Client: Which surface of the target does this binder cover? The target is a GIY-YIG domain-containing protein from Alteromonadaceae.

Target: MAQSITANAGSTHQGSINTQWYLYLIENKLGQLYTGITTEPKRRIAQHRGELKGGAKALKGKSPLVFRAVFEVANKSEASKLEYAVKKMSRLQKDNIINKGQLNELPCIKSQFDV

Starting binder: MSYEDFEVLYEGELIPNEKNDEVYTKLVLLRDPEYNDIFAHIYAIRGGKEYELDAQLLGEFENKSKEEKEKIVKFIYEQYKDFILEWLEEAESQ

Here is the predicted structure of the unmutated complex.
Amino acid sequence: MAQSITANAGSTHQGSINTQWYLYLIENKLGQLYTGITTEPKRRIAQHRGELKGGAKALKGKSPLVFRAVFEVANKSEASKLEYAVKKMSRLQKDNIINKGQLNELPCIKSQFDV
Amino acid sequence: MSYEDFEVLYEGELIPNEKNDEVYTKLVLLRDPEYNDIFAHIYAIRGGKEYELDAQLLGEFENKSKEEKEKIVKFIYEQYKDFILEWLEEAESQ
Repeated sequence: MAQSITANAGSTHQGSINTQWYLYLIENKLGQLYTGITTEPKRRIAQHRGELKGGAKALKGKSPLVFRAVFEVANKSEASKLEYAVKKMSRLQKDNIINKGQLNELPCIKSQFDV
Repeated sequence: MSYEDFEVLYEGELIPNEKNDEVYTKLVLLRDPEYNDIFAHIYAIRGGKEYELDAQLLGEFENKSKEEKEKIVKFIYEQYKDFILEWLEEAESQ
């Protein structure tokens, strides 16, 4: 079986090879921030918008929803740790992340997912 | 939104909240077969009412040993238990 960093093409029916994890902040119509992680930011926000099943109840009915920040995270474990840490932050701390466009050493890449 | 098409991968027992024993929590893991997304749904129960507080995305779960699955479930609980009362207050005020 041929192997490359980008694919195990003969066995990719599950669609999860070299999965990139992201941490995001979503702002709702009330200006409130929601912290989450995902492997597919565009699908995740569609879920939160009610366009697909699986969105968080806290975001139901609060469209428009927009990303205020998105960060690539090295793996699921680190994404989970950051999610917990960011959920505990004050609004001021979250605003600082958004305004600086940076979380620790991670640059914000939300423009790649703006829909 | 209905979750009737999602596969239940795990349904936890009701666990009393450590700071308010009138509140119970339950973790349910679901798979959306269309996208193969796995969600951790977090519920609180108070006074016979059930509140869905959050739906967090979970990574791989199904290809784990029973022991590994138990560790994942415990890890998720340890992460959300600190937010239950705050989230419940928000849910009840709506």

Consultant: It covers a lysine- and arginine-rich face: helices bearing Arg43, Arg44, Tyr84 and Lys87, strands bearing Trp21 and Tyr34, and a loop around Lys53. All structures and outcomes here are computed, not measured.

Client: The first trial mutates the binder with F39L/A55S. What happens?

Consultant: It comes out behind in the prediction. The binder's Phe39, on a strand, lies against the target's Arg44, Gln47 and Gly54; leucine reaches only Gly54. Ser55 adds hydrogen bonds to the target's Arg44 and Gly54, apparently without compensating.

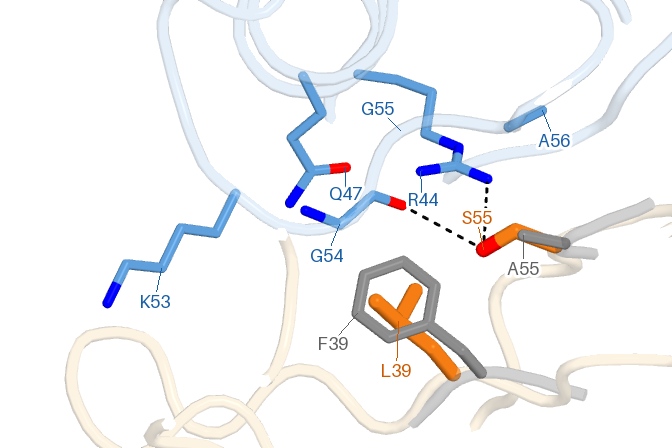
F39L/A55S near the target's Arg44, Gln47 and Gly54, with old side chains gray, new ones orange and target residues blue. Each close-up shows one of several predicted models, with close polar atoms joined by dashes; the text counts only contacts that most of the models share.

Client: And F39M alone?

Consultant: The calculation strongly disfavors it and finds no reliable placement. A flexible chain may be a poor substitute for a flat ring.

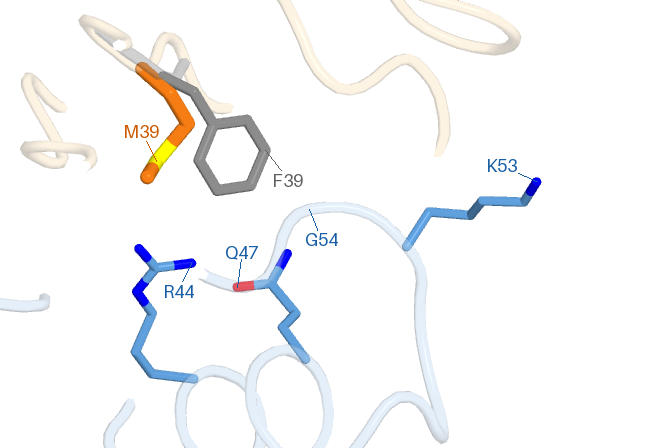
F39M beside the target's Arg44, Gln47 and Gly54.

Client: What about Y35W/A55Y?

Consultant: The modelled interface deteriorates sharply. In a binder loop, Trp35 keeps tyrosine's contact with the target's Arg43 but loses Leu52. Tyr55 hydrogen-bonds to the target's Arg44 and His48, but the binder moves and Asp37 and Phe39 lose the target's Gln47. The added bulk may not fit.

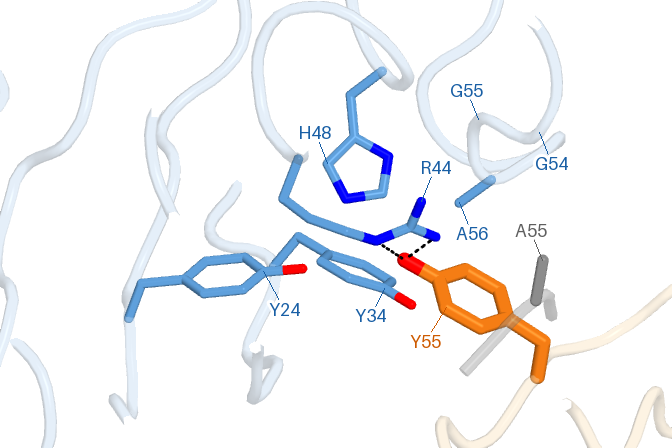
A55Y among the target's Tyr34, Arg44 and His48.

Client: Y3F/D82K?

Consultant: It is predicted to weaken binding greatly. The binder's helical Asp82 hydrogen-bonds to the target's Tyr84, which lysine only grazes, and Phe3 loses tyrosine's faint loop contacts. Extra positive charge may suit this basic face poorly.

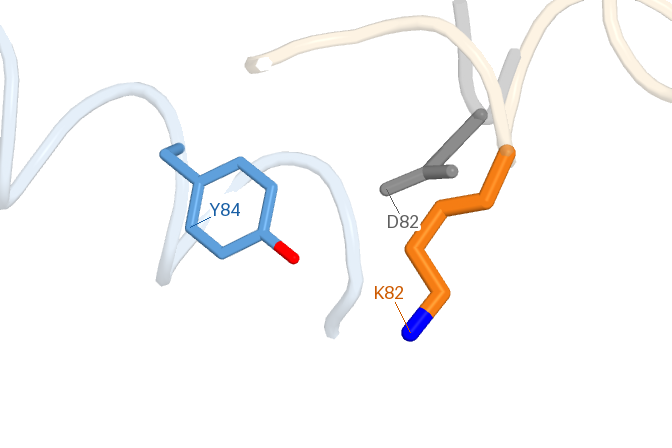
D82K beside the target's Tyr84.

Client: How does D37H fare?

Consultant: It falls far behind in the prediction, with no dependable pose. The binder's Asp37, on a strand, forms a salt bridge with the target's Arg43 and a hydrogen bond with Gln47. Histidine lacks the negative charge, a likely cause.

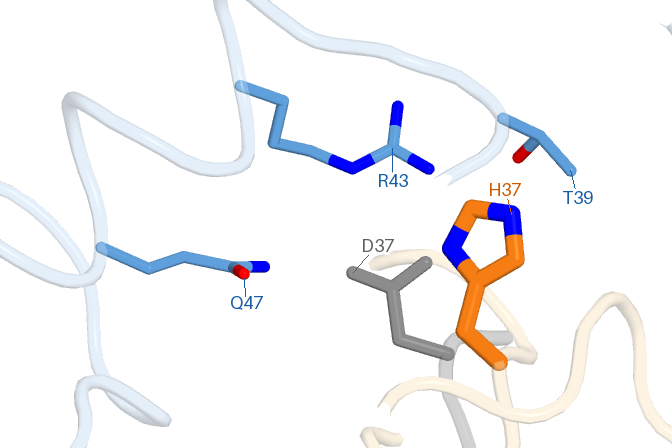
D37H laid onto the earlier pose, near the target's Arg43 and Gln47.

Client: And E90R/Q94L?

Consultant: The modelled interaction gets much weaker, and placement becomes uncertain. Both original residues, at the binder's C-terminal end, merely brush the target's Lys62. Charge repulsion is possible, but such faint contacts explain little.

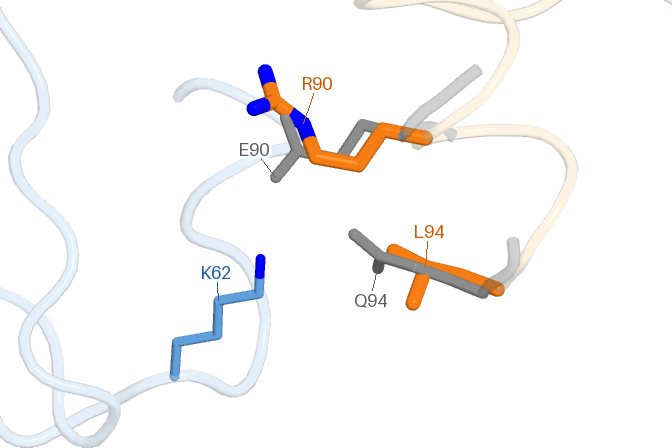
E90R/Q94L laid onto the earlier pose, near the target's Lys62.

Client: What does Q79W do?

Consultant: It is predicted to strengthen binding and becomes the running best. On the binder's helix, glutamine touches the target's Tyr84 and hydrogen-bonds to Ser80's backbone. Tryptophan keeps both, adds a bond to Ser80 and reaches Glu83 and Lys87. Its broad ring probably covers this helix better.

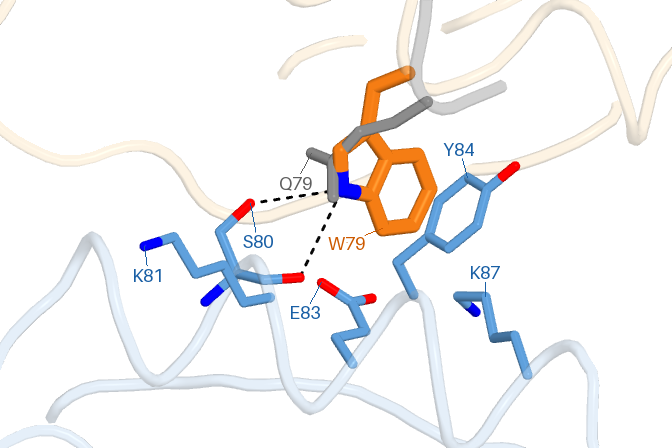
Q79W against the target's Ser80, Glu83, Tyr84 and Lys87.

Client: On that design, E52M/W79M?

Consultant: The calculation heavily disfavors the pair, giving no trustworthy pose. It removes the new ring and the binder's Glu52, a strand residue lying against the target's Lys57. Either loss could matter.

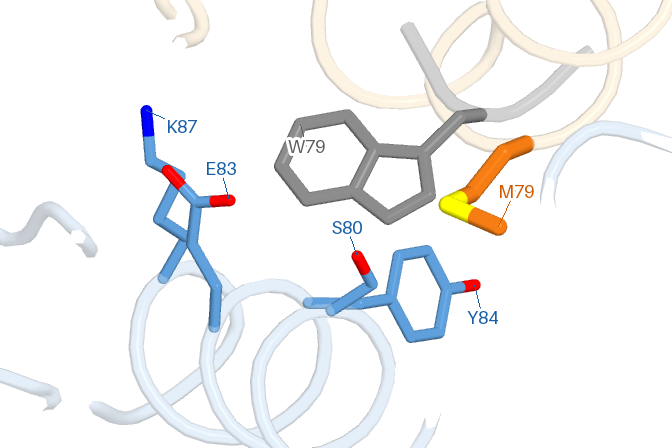
W79M near the target's Ser80, Glu83, Tyr84 and Lys87.

Client: D37N/A55G?

Consultant: Predicted binding weakens severely, with no settled placement. Asparagine cannot form the salt bridge to the target's Arg43. Glycine removes the methyl resting against the target's Ala56 and may loosen the binder's strand.

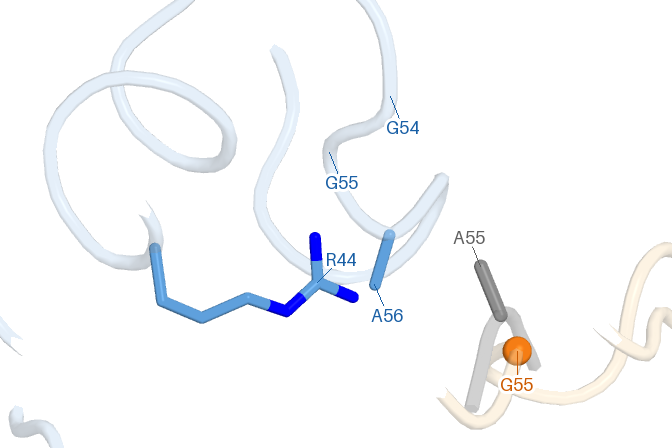
A55G laid onto the earlier pose, near the target's Arg44 and Ala56.

Client: D37S/W79D?

Consultant: This comes out far behind in the prediction, also without a reliable pose. Serine gives up the charge facing the target's Arg43, while aspartate replaces the ring with an acid near the target's Glu83.

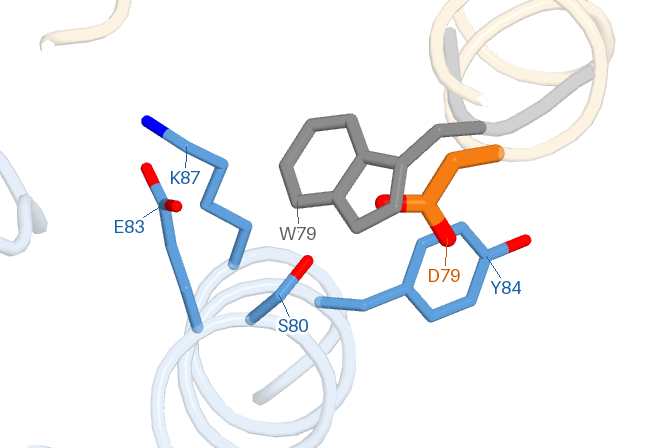
W79D laid onto the earlier pose, near the target's Glu83 and Tyr84.

Client: And D32N/D37Y?

Consultant: The modelled interaction gets far weaker, leaving the arrangement uncertain. The binder loses acids beside the target's Lys53, only lightly touched, and Arg43. Losing the Arg43 pairing would fit every Asp37 replacement so far.

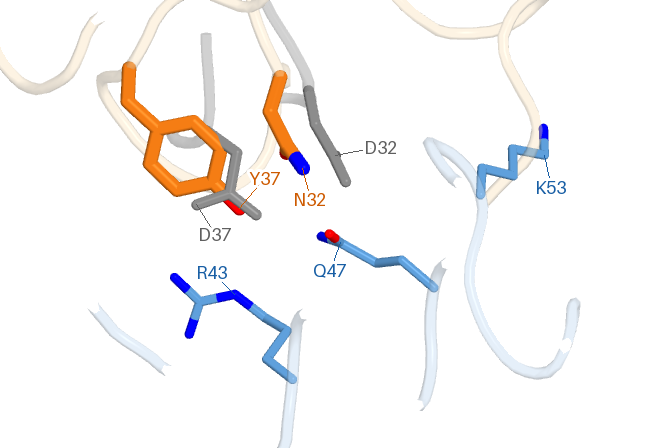
D32N/D37Y laid onto the earlier pose, near the target's Arg43, Gln47 and Lys53.

Client: What about D5G/L57F?

Consultant: The modelled interface improves, making this the running best. On a binder strand, Phe57 keeps leucine's contacts with the target's Trp21 and Thr38 and adds Thr39 and Arg44. Gly5 gives up a salt bridge to the target's Lys53, but the binder shifts and its Asp32 takes over. The larger ring plausibly helps, though neither mutation is tested alone.

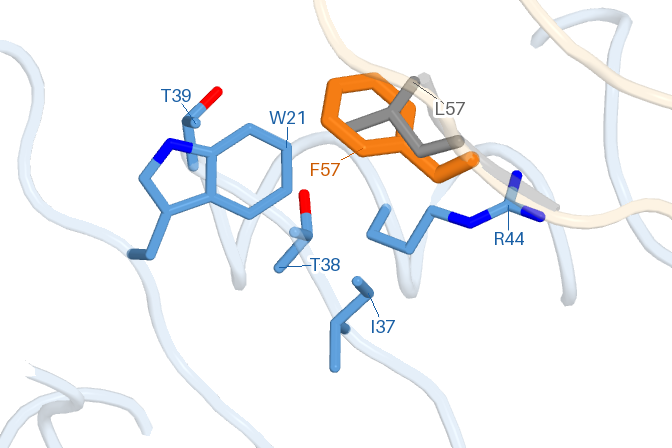
L57F among the target's Trp21, Thr38, Thr39 and Arg44.

Client: Next, D54L/Y80M?

Consultant: It is strongly disfavored by the calculation. The binder's strand residue Asp54 hydrogen-bonds to the target's Tyr34 and pairs with Lys87; leucine can do neither. On the binder's helix, Met80 keeps tyrosine's contact with Lys87 but loses the target's Tyr84.

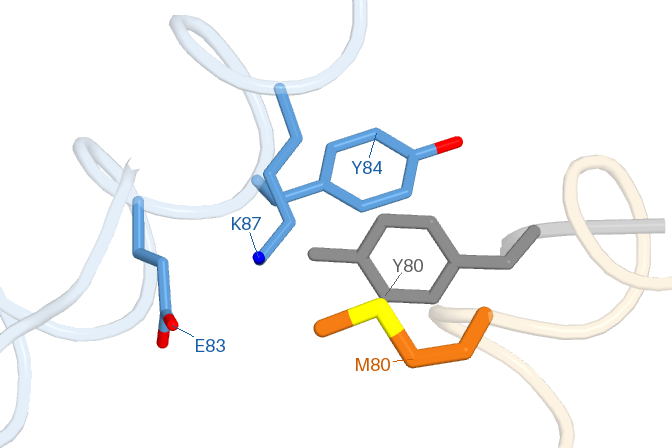
Y80M beside the target's Tyr84 and Lys87.

Client: What does F39M do in this background?

Consultant: Again the modelled interface deteriorates badly. Methionine only skims the target's Arg44, Gln47 and Gly54, and the binder moves, breaking its Asp32 salt bridge. The ring seems to help seat it.

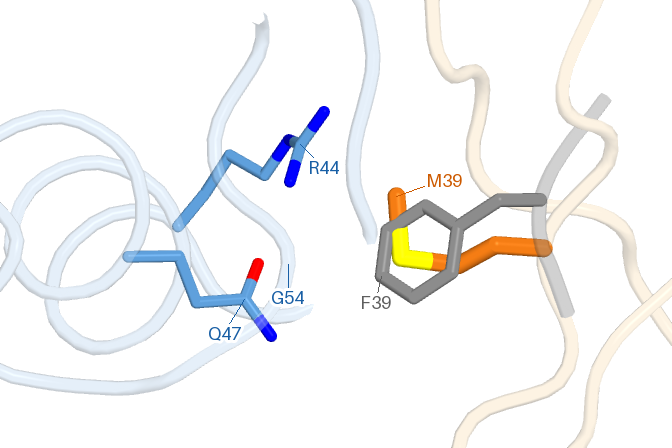
F39M near the target's Arg44, Gln47 and Gly54.

Client: F83M/E92L?

Consultant: It comes out ahead in the prediction and is carried forward. On the binder's helix, Met83 keeps the target's Lys88 but loses phenylalanine's contacts with Tyr84 and Lys87. Position 92 makes no steady contact either way. The gain may be indirect: the binder's Ala55 and Tyr80 add hydrogen bonds to the target's Tyr34 and Tyr84, respectively, and Phe57 reaches Ile37.

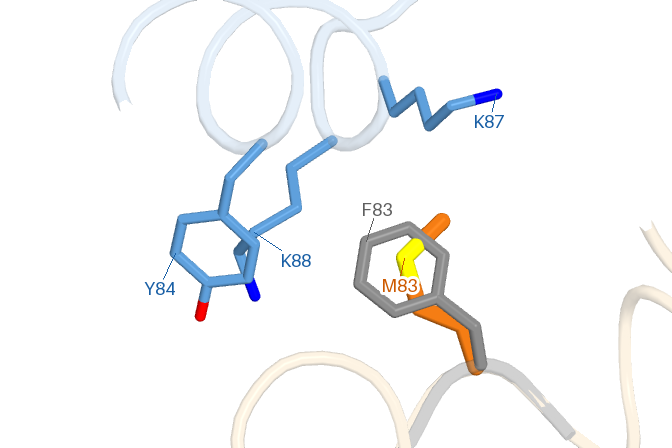
F83M beside the target's Tyr84, Lys87 and Lys88.

Client: And F6L/L58E?

Consultant: These are predicted to weaken binding greatly. In a binder loop, Leu6 keeps the target's Lys53 but loses Gly54. Glu58 trades leucine's backbone hydrogen bond to the target's Lys76 for bonds to Thr38 and Thr39. The binder shifts, losing its salt bridges to Lys53 and Lys87.

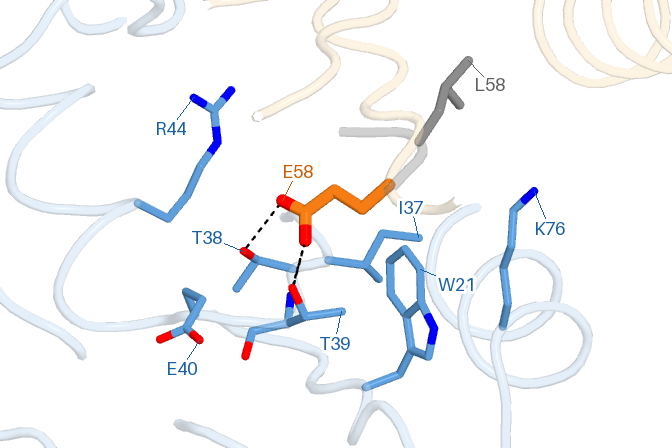
L58E near the target's Trp21, Thr38, Thr39 and Lys76.

Client: What about L58H alone?

Consultant: The modelled interaction gets much weaker. The backbone bond to the target's Lys76 goes, histidine makes only glancing contacts, and the binder again moves. Leucine may hold this strand in position better than either polar replacement.

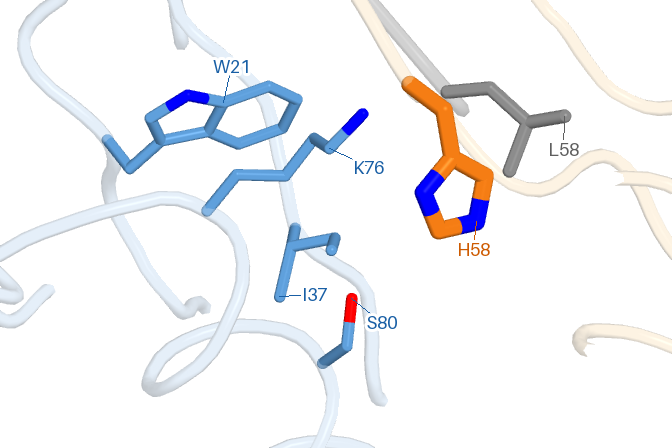
L58H near the target's Trp21, Ile37, Lys76 and Ser80.

Client: E60R?

Consultant: The prediction is essentially unchanged, so the running best stays. The binder's loop residue Glu60 just brushes the target's Ser16. Arginine lands near the like-charged Arg43 of the target, apparently at little net cost.

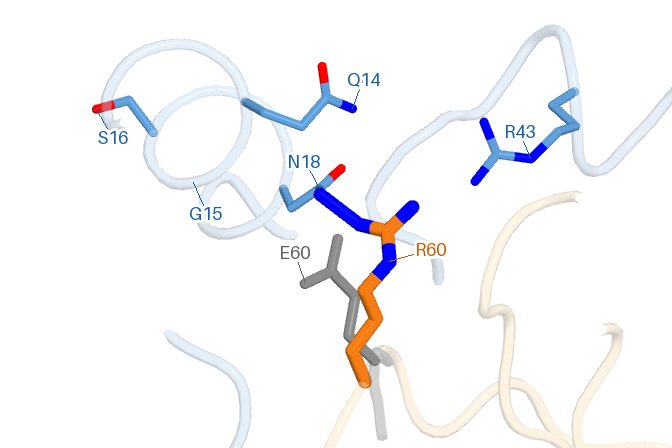
E60R near the target's Ser16 and Arg43.

Client: Which design is best overall?

Consultant: The one carrying D5G/L57F/Q79W/F83M/E92L. It comes out far ahead of the start in the prediction, with a confidently modelled interface.

Final binder: MSYEGFEVLYEGELIPNEKNDEVYTKLVLLRDPEYNDIFAHIYAIRGGKEYELDAQFLGEFENKSKEEKEKIVKFIYEWYKDMILEWLEEALSQ

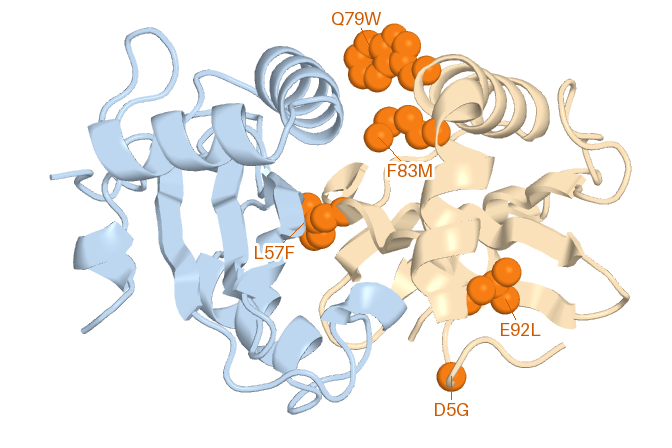
The final complex, with the target pale blue, the binder pale orange and side chains that differ from the start as orange spheres.

Client: So what does this target want from a binder?

Consultant: The predictions favor acids facing its basic residues: the binder's Asp37 with the target's Arg43, and probably Asp54 with Lys87 and Asp32 with Lys53. They also favor rings at binder positions 39 and 79: phenylalanine against the target's Arg44 and Gly54, and tryptophan against Ser80 and Tyr84. Phe57 near the target's Trp21 and Met83 near Lys88 belong to favored pairs, so their individual credit is uncertain.

On the contacting strand, the calculations support keeping Leu58 and, less certainly, Ala55, whose backbones hydrogen-bond to the target. They argue against removing those acids, shrinking the rings at 39 and 79, or putting polar side chains at 58. New hydrogen bonds are no guarantee of a predicted gain when established contacts are lost.